# Reviewing a helical minibinder against a Bacillota transposase

The surface covered by this binder, on a putative transposase from Bacillota, spanned a patch of β-strands, some arginine-bearing loops and a helix near the C-terminus. The starting design was a three-helix minibinder of 86 residues.

Target sequence: MGQEYRYTKTTVTLINYHFVFCPRYRRKVLIGDVDKRFREILQEICDENDLKIVALEVMPDHVHLFVNAPPSISPSDIMAKVKGVTSRKLRQEFKHLQHLPSLWTRSFFCSTAGNVSSETIKRYIAEQKTRG

Starting binder: NETEEEKKENKKKFKEVSKDVDQLIRALYAFGIENGELMELVRELSDVFDDIVDAAEATGDYKKYLKKLRKFKKKLIKILEEVIAQ

Here is the predicted structure of the unmutated complex.
């Protein structure tokens, strides 16, 4: 890894997130000028929020984003900003995106590393079933 | 016909169940990241979830869409149990 640790007065961190998120209805919309603008907007968002893009794969129907983040911003907040700003700007600039009820699905993948254990997921399922 | 109090309660419950559904879909993503066929299913399920939420918000009929969302939640739990059993 060529990444450098982040330093504060009291902390030393290296936090990387892997996000996967998708256009609504699996639309293959992240092509051509949309792809170019998405990348530009994403870079602006990251610059404004002290995020560093480690790797970015933009496919026509989904995005893999690897980003280095400070400890002060949660992965949910990162995704809310990324999805919100890109959806707003891209739908303003490209009329063919306006027919979608939203640009992105609500759900997304996020991982810092390693696998989520099946025991943790089984416990969560049991809790959901008792809630009704 | 719903009272104003019942409308508020149904909307609150809808938001709570939506949170549960979102988390179940995220759990499915964890398995789908390494399995392309499962990932396609997860994306389709995400679209169904989004359709239900959009319809509830557009119509304001949280009673109707709460029933739909709870039925969908049960389906997600079943799918996730099948995935884990592998």
């Amino acid at each position: 890894m060529g990444q450098e640790y982040r330093y504060t007065k009291t902390t030393v961190t290296l936090i990387n997130y892997h996000f996967v998120f998708c256009p609504r209805y699996r639309r293959k919309v992240l092509i051509g000028d949309v792809d170019k603008r998405f990348r530009e907007i994403l870079q602006e968002i990251c610059d404004e929020n002290d995020l560093k893009i480690v790797a970015l794969e933009v496919m026509p129907d989904h995005v893999h984003l690897f980003v280095n983040a400070p400890p002060s911003i949660s992965p949910s907040d990162i995704m809310a900003k990324v999805k919100g700003v890109t959806s707003r700007k891209l739908r303003q600039e490209f009329k063919h995106l306006q027919h979608l009820p939203s640009l992105w699905t609500r759900s997304f993948f996020c991982s810092t590393a390693g696998n989520v254990s099946s025991e943790t997921i089984k416990r969560y399922i049991a809790e959901q079933k008792t809630r009704g | 016909n719903e009272t104003e109090e019942e409308k508020k309660e149904n909307k609150k419950k809808f938001k709570e169940v939506s949170k549960d559904v979102d988390q179940l879909i995220r759990a499915l993503y964890a398995f789908g990241i390494e399995n392309g066929e499962l990932m396609e299913l997860v994306r389709e399920l995400s679209d169904v979830f989004d359709d239900i939420v959009d319809a509830a918000e557009a119509t304001g009929d949280y009673k109707k869409y709460l029933k739909k969302l709870r039925k969908f939640k049960k389906k997600l739990i079943k799918i996730l149990e099948e995935v884990i059993a592998q």

All structures and outcomes here were computed rather than measured, so the effects on binding are predictions that await experimental testing. Each step changed binder residues in the parent sequence, meaning the best design up to that point, and was judged against it.

## 1. Asp47Tyr/Asp51Gln/Glu81Tyr

Asp47 and Asp51, on helix 2, hydrogen-bonded to target Tyr25, and Asp51 also paired with target Arg24. Glu81, on helix 3, formed a salt bridge with target Lys129. The variant ranked far worse and could not be placed reliably on the target. Removing acids from beside basic residues, while adding bulky rings, may have spoiled the fit.

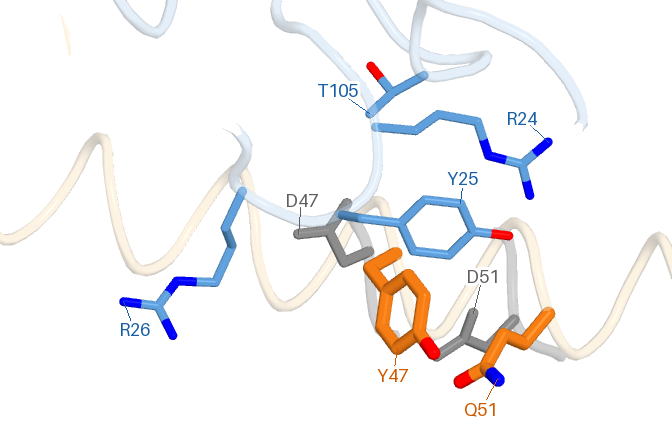
Asp47Tyr and Asp51Gln near target Arg24, Tyr25 and Arg26, with old side chains gray, new ones orange and target residues blue. Each close-up shows one of several predicted models, with close polar atoms joined by dashes; the text goes by what most predictions agree on, which may be fewer bonds.

## 2. Tyr29Ala/Glu40Asp/Ala58Glu

Tyr29, on helix 1, lay against target Ser107, Phe108 and Phe109. Glu40 paired with target Arg26, while Ala58 had no lasting contact. These changes were predicted to diminish binding sharply, and the complex became uncertain. A methyl group cannot fill the space of an aromatic ring, making Tyr29Ala a plausible cause.

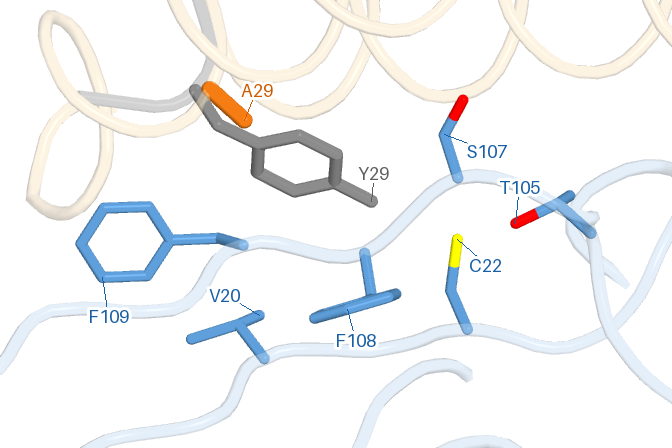
Tyr29Ala beside target Ser107, Phe108 and Phe109.

## 3. Tyr29Glu/Phe31Arg/Lys73Leu

Tyr29 rested on the target's Phe108 and Phe109, Phe31 touched its Ile121, and Lys73 hydrogen-bonded to its Gln128. A large reduction in affinity was expected, with no dependable binding arrangement. Charged groups in place of both rings probably suited these nonpolar surfaces poorly.

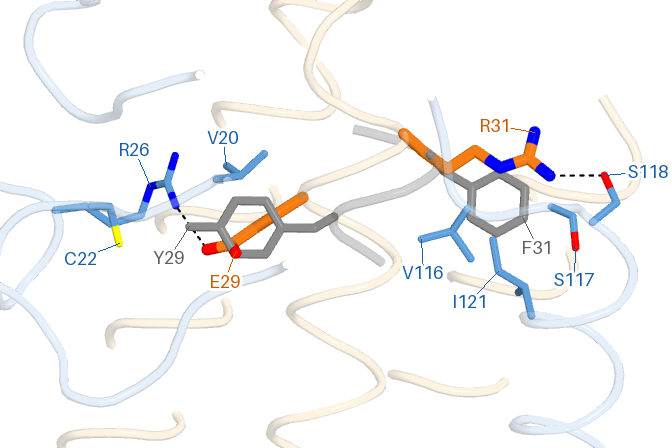
Tyr29Glu and Phe31Arg with target Val20, Cys22 and Ile121.

## 4. Ser46Asn/Asp50Gln/Glu57Tyr

Along helix 2, Ser46 touched target Thr105, Asp50 bridged target Arg24 and Arg106, and Glu57 also paired with that Arg106. The result ranked far below the parent sequence, and its position on the target was unresolved. Neutralizing both acids likely left the arginines short of partners.

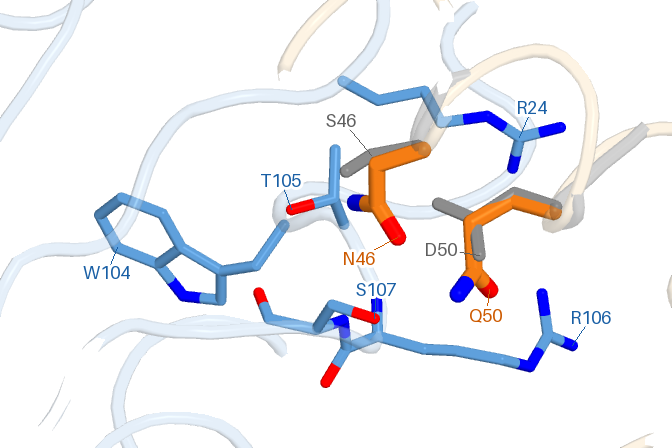
Asp50Gln and Ser46Asn, laid onto the earlier design's pose, near target Arg24, Thr105 and Arg106.

## 5. Met39Phe/Glu40Lys

On helix 2, Met39 made no persistent contact, and Glu40 formed a salt bridge with target Arg26. The pair was predicted to boost binding and became the parent sequence. Phe39 settled against target Val20 and His62, Lys40 only grazed target Arg26, and binder Asp47 picked up a salt bridge to that arginine. The ring probably helped by covering unused surface, although the changes were not tested separately.

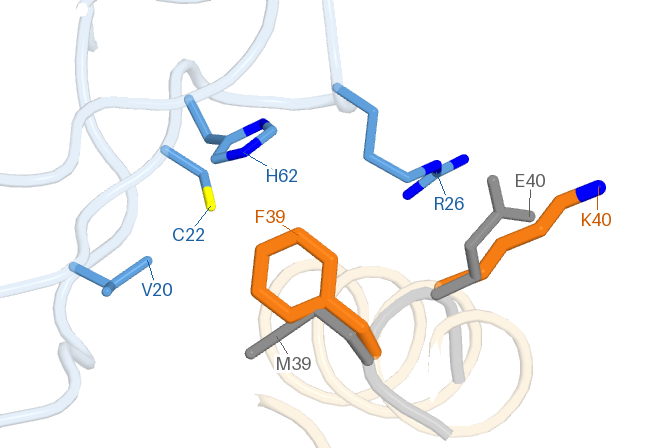
Met39Phe and Glu40Lys with target Val20, Arg26 and His62.

## 6. Asp50Glu/Ile77Met

Asp50 sat among target Arg24, Thr105 and Arg106, hydrogen-bonding to the backbone of the last. Ile77 leaned on target Lys129. The variant ranked much worse and yielded no trustworthy complex. Glutamate preserves the charge but reaches farther, so position 50 may depend on exact length, though Ile77Met could have contributed.

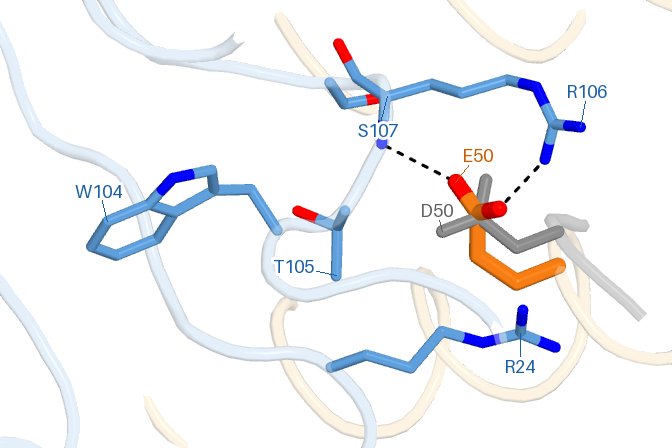
Asp50Glu among target Arg24, Thr105 and Arg106.

## 7. Leu24Phe/Asp47Glu

Leu24, on helix 1, contacted target Tyr124 and Gln128. Asp47 paired with target Arg24 and Arg26 and bonded to the backbone between them. Predicted binding diminished greatly, and the binder found no convincing placement. Both replacements were larger, suggesting crowding at one site or both.

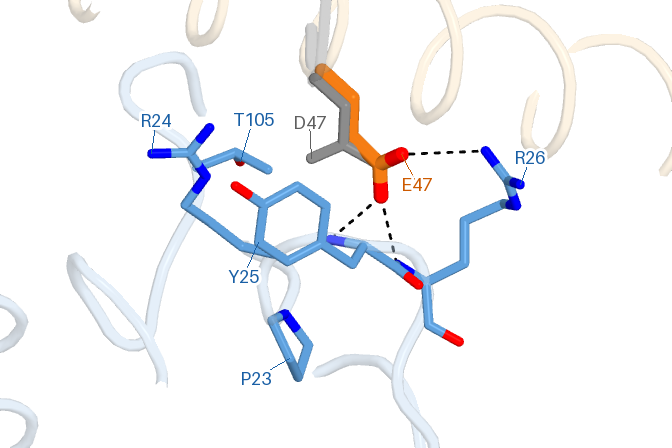
Asp47Glu beside target Arg24, Tyr25 and Arg26.

## 8. Phe39Met/Arg43Gln/Ile84Leu

Phe39 covered target Val20 and His62, Arg43 formed a salt bridge with target Asp61, and Ile84 touched target Ile121 and Lys122. This combination was expected to reduce affinity. Met39 only brushed target Val20, Gln43 stayed against target Cys22 and Arg26 without the bridge, and Leu84 shifted toward target Ser118. Losing the ring at 39 was a likely cost, consistent with step 5.

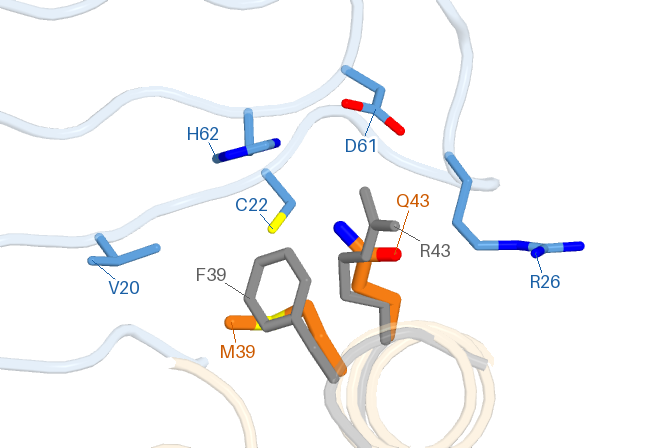
Arg43Gln and Phe39Met near target Val20, Cys22, Asp61 and His62.

## 9. Leu24Phe/Leu80Tyr/Glu81Leu

All three positions faced the target helix: Leu24 at its Tyr124, Leu80 at its Ile121 and Ile125, and Glu81 at its Ile125 and Lys129. The design ranked far worse. None of the new residues held a contact, and binder Asp20 and Phe31 lost theirs too. The larger rings may have pushed this side of the binder away.

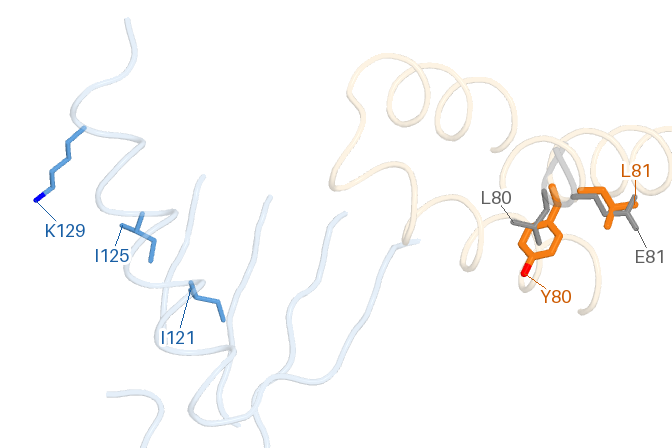
Leu80Tyr and Glu81Leu with target Ile121, Ile125 and Lys129.

## 10. Glu34Lys/Phe49Tyr/Lys68Ile

Phe49 lay against target Arg106, whereas Glu34 and Lys68 had no regular partner on the target. The ranking was essentially unchanged, and the parent sequence was kept. Tyr49 made the same contact and the other two stayed clear of the interface, which probably explained the tolerance.

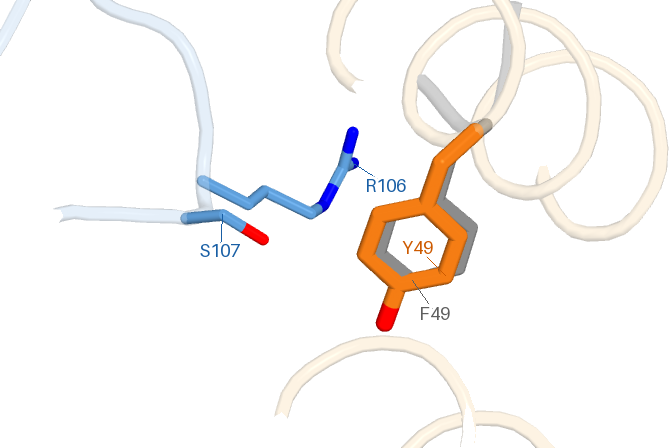
Phe49Tyr beside target Arg106 and Ser107.

## 11. Asp20Glu/Glu81Tyr

Asp20 touched target Gln128 and paired with target Arg131, while Glu81 paired with target Lys129. The changes were predicted to diminish binding substantially. Glu20 kept its salt bridge, but both it and binder Lys73 lost touch with target Gln128. Tyr81 lay on target Ile125 and hydrogen-bonded to target Lys129. Giving up an ion pair may have hurt, but the contacts did not readily explain so large a drop.

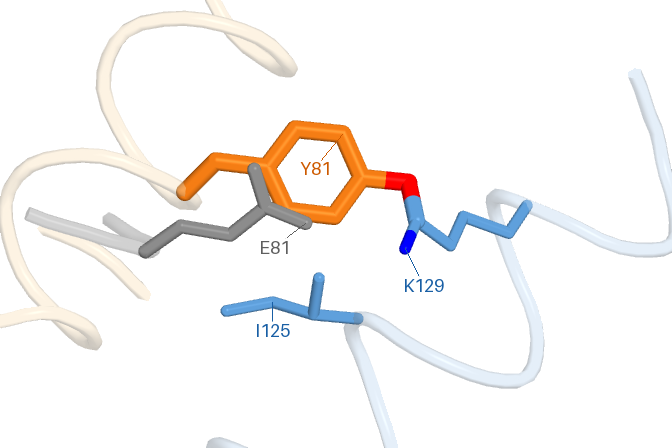
Glu81Tyr with target Ile125 and Lys129.

## 12. Ile25Asn/Phe31Asp/Glu34Asp

On helix 1, Ile25 touched target Ser107, Phe31 touched target Ile121, and Glu34 had no stable contact. Expected affinity fell steeply. Asn25 gained a hydrogen bond to that serine, but Asp31 scarcely reached the isoleucine and Asp34 only skimmed target Asn115. The polar bond apparently could not offset lost hydrophobic packing, and both Asn and Asp tend to destabilize helices.

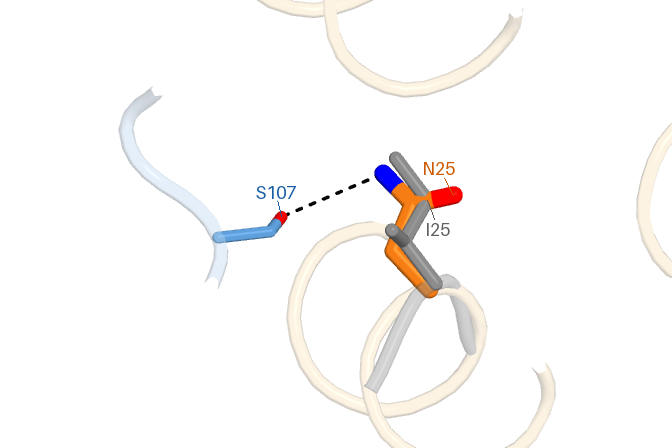
Ile25Asn beside target Ser107.

## 13. Arg26Gln/Arg43Gln/Asp47Ser

The binder's Arg26 rested on target Phe108, Arg43 paired with target Asp61, and Asp47 paired with target Arg24 and Arg26. The variant ranked better, and all three changes were carried forward.

Gln26 lightly touched target Phe108 and Phe109. Gln43 and Ser47 gave up the salt bridges but kept hydrogen bonds to the backbones of target Asp61 and Tyr25, respectively. Removing two arginines may have eased repulsion from this basic surface. The result also suggested that Arg43Gln was not the main problem in step 8.

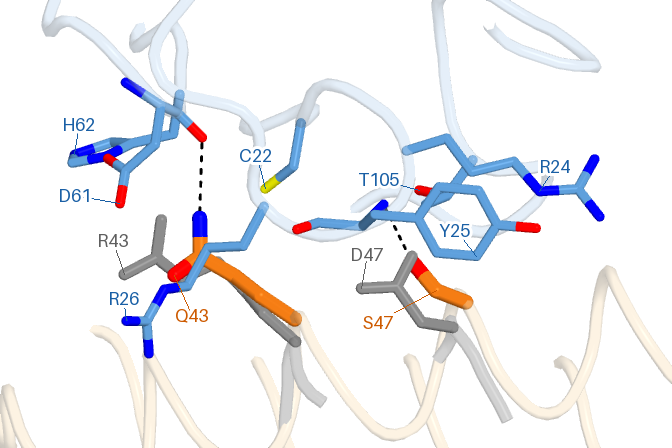
Arg43Gln and Asp47Ser with target Arg24, Tyr25, Arg26 and Asp61.

## 14. Glu44Arg/Asp50Gly/Ile84Met

Glu44 paired with target Arg26, Asp50 gripped target Arg106, and Ile84 contacted target Ile121 and Lys122. The set was expected to reduce affinity severely, and no reliable complex emerged. Arg44 would face a like charge, while glycine would remove Asp50's carboxylate and loosen helix 2. Either could account for the loss.

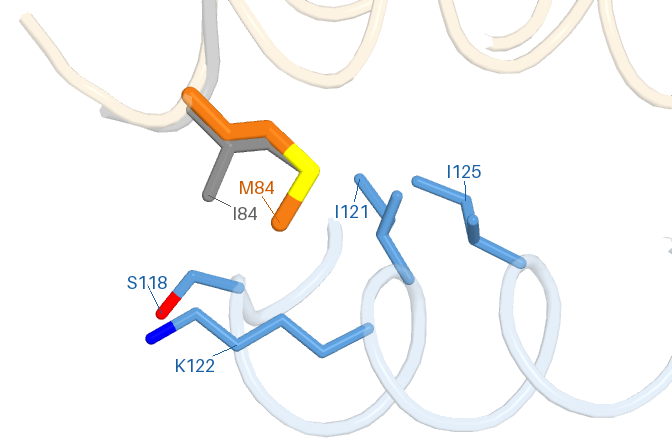
Ile84Met near target Ile121, Lys122 and Ile125.

## 15. Phe31Tyr/Phe39Ile/Glu57Met

Phe31 met target Ile121, Phe39 met target Val20 and His62, and Glu57 was in slight contact with target Arg106. This design ranked far lower, with its docking left in doubt. Short, branched isoleucine may not span the surface that Phe39 covered, though the other changes could share responsibility.

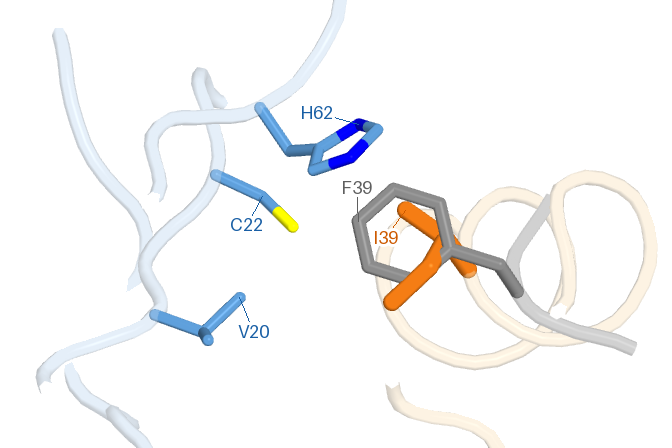
Phe39Ile with target Val20, Cys22 and His62.

## 16. Ala30Gln/Ile33Leu/Lys73Thr

Ala30 and Ile33 both touched target Phe109, with Ile33 also reaching target Val20. Lys73 hydrogen-bonded to target Gln128 and Gly132. Together the changes were expected to enhance affinity, and they entered the parent sequence.

Gln30 extended across target Phe109 to Asn115, Leu33 stayed on that phenylalanine, and Thr73 left the interface. Binder Gln26 now lay against the same ring and bonded to the backbone of target Cys110. Closer seating of helix 1 may have outweighed the lost lysine contacts.

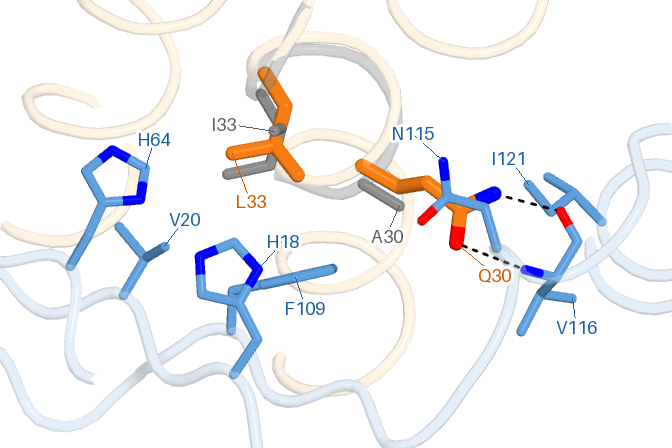
Ile33Leu and Ala30Gln near target Val20, Phe109 and Asn115.

## 17. Gln30His/Asp54Gln/Ile77Met

Gln30 contacted target Phe109 and Asn115, Asp54 bridged target Arg24 and Arg106, and Ile77 grazed the target helix. The model predicted greatly diminished binding. His30 made only a faint contact, Met77 made no steady one, and Gln54 was left with a hydrogen bond to target Arg24. Binder Asp50 and Glu57 also lost their salt bridges to target Arg106, suggesting that these acids worked as a group.

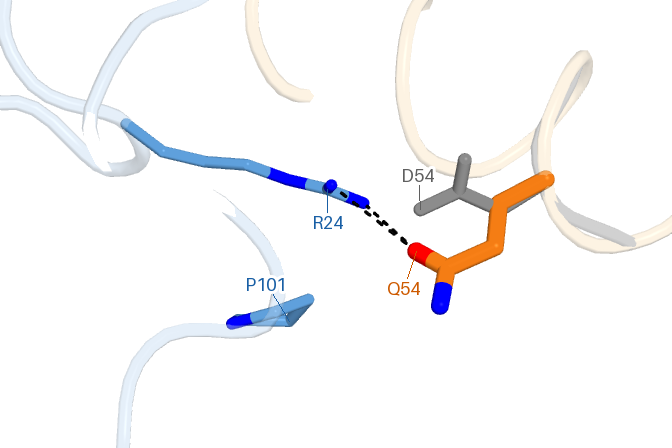
Asp54Gln near target Arg24 and Pro101, with the old binder laid onto the new pose.

## 18. Phe31Tyr/Leu33Met/Ser46Leu

Phe31, Leu33 and Ser46 touched target Ile121, Phe109 and Thr105, respectively. The variant ranked worse. Each replacement kept its partner, Met33 added target Val20, and binder Tyr29 traded target Cys22 for Phe108. These contacts offered no clear explanation for the decline.

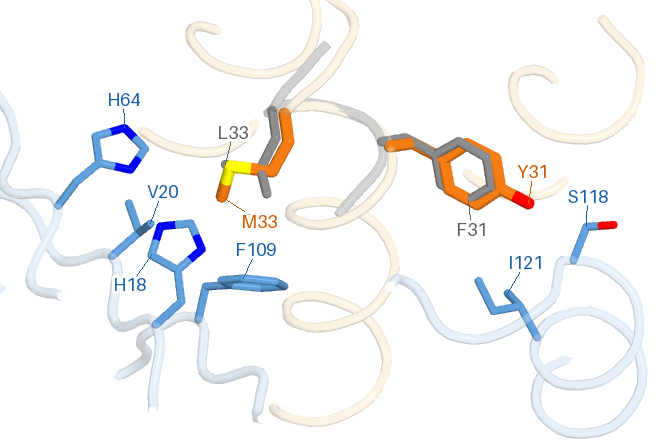
Leu33Met and Phe31Tyr with target Val20, Phe109 and Ile121.

## 19. Lys19Leu/Gln43Glu

Lys19 brushed target Tyr124, while Gln43 lay against target Cys22 and Arg26 and bonded to the backbone of target Asp61. A large loss of affinity was expected. Leu19 lost contact, and Glu43 kept the packing but placed its negative charge near that aspartate. Glutamate also lacks glutamine's hydrogen-bond donor, so repulsion and the missing backbone bond were likely contributors.

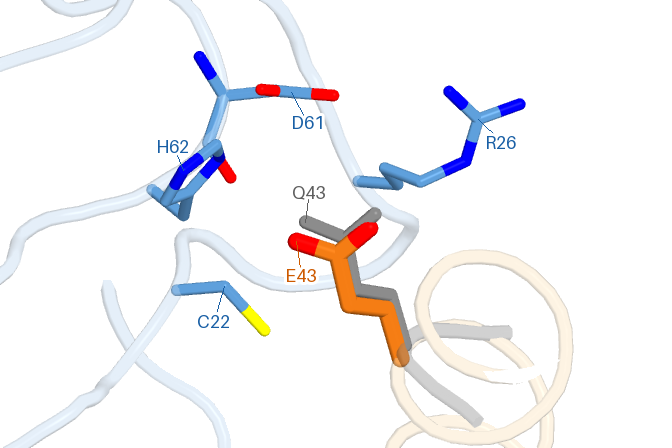
Gln43Glu among target Cys22, Arg26, Asp61 and His62.

## The final design and what the target favors

The best design came from step 16 and carried Arg26Gln/Ala30Gln/Ile33Leu/Met39Phe/Glu40Lys/Arg43Gln/Asp47Ser/Lys73Thr. It ranked far better than the start, and its interface was predicted with confidence.

Final binder: NETEEEKKENKKKFKEVSKDVDQLIQALYQFGLENGELFKLVQELSSVFDDIVDAAEATGDYKKYLKKLRKFTKKLIKILEEVIAQ

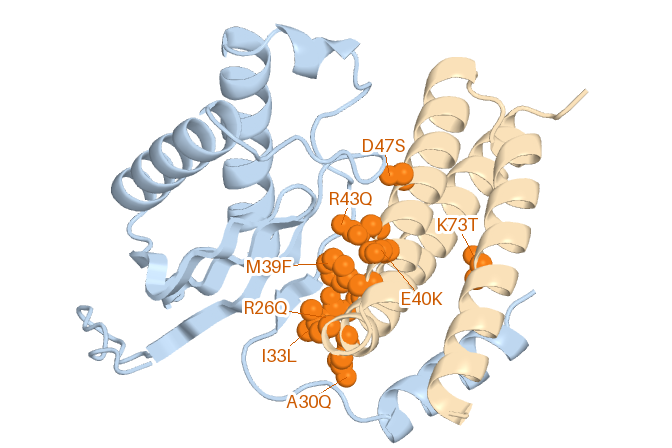
The final complex, with the target pale blue, the binder pale orange and side chains that differ from the start as orange spheres.

Because changes came in groups, preferences at single positions remain inferences. Around target Arg24 and Arg106, the predictions favored a cluster of binder acids: Asp50, Asp51, Asp54 and Glu57. Every variant that altered Asp50 ranked far worse, even with glutamate. Nearby, they favored small Ser47 at the backbone of target Tyr25, and neutral, hydrogen-bond-donating Gln43 at target Asp61.

On the strands, the predictions favored aromatic Phe39 over target Val20 and His62, and Tyr29 against target Phe109, flanked by binder Gln26, Gln30 and Leu33. Along the target helix, they favored nonpolar Leu24, Phe31, Leu80 and Ile84 on the binder, with Asp20 and Glu81 pairing with target Arg131 and Lys129.

The changes to avoid, by these predictions, are neutralizing the acid cluster, putting charges at binder positions 29 or 31, placing an acid at 43, shrinking the rings at 29 or 39, and adding bulk at 24, 47 or 80.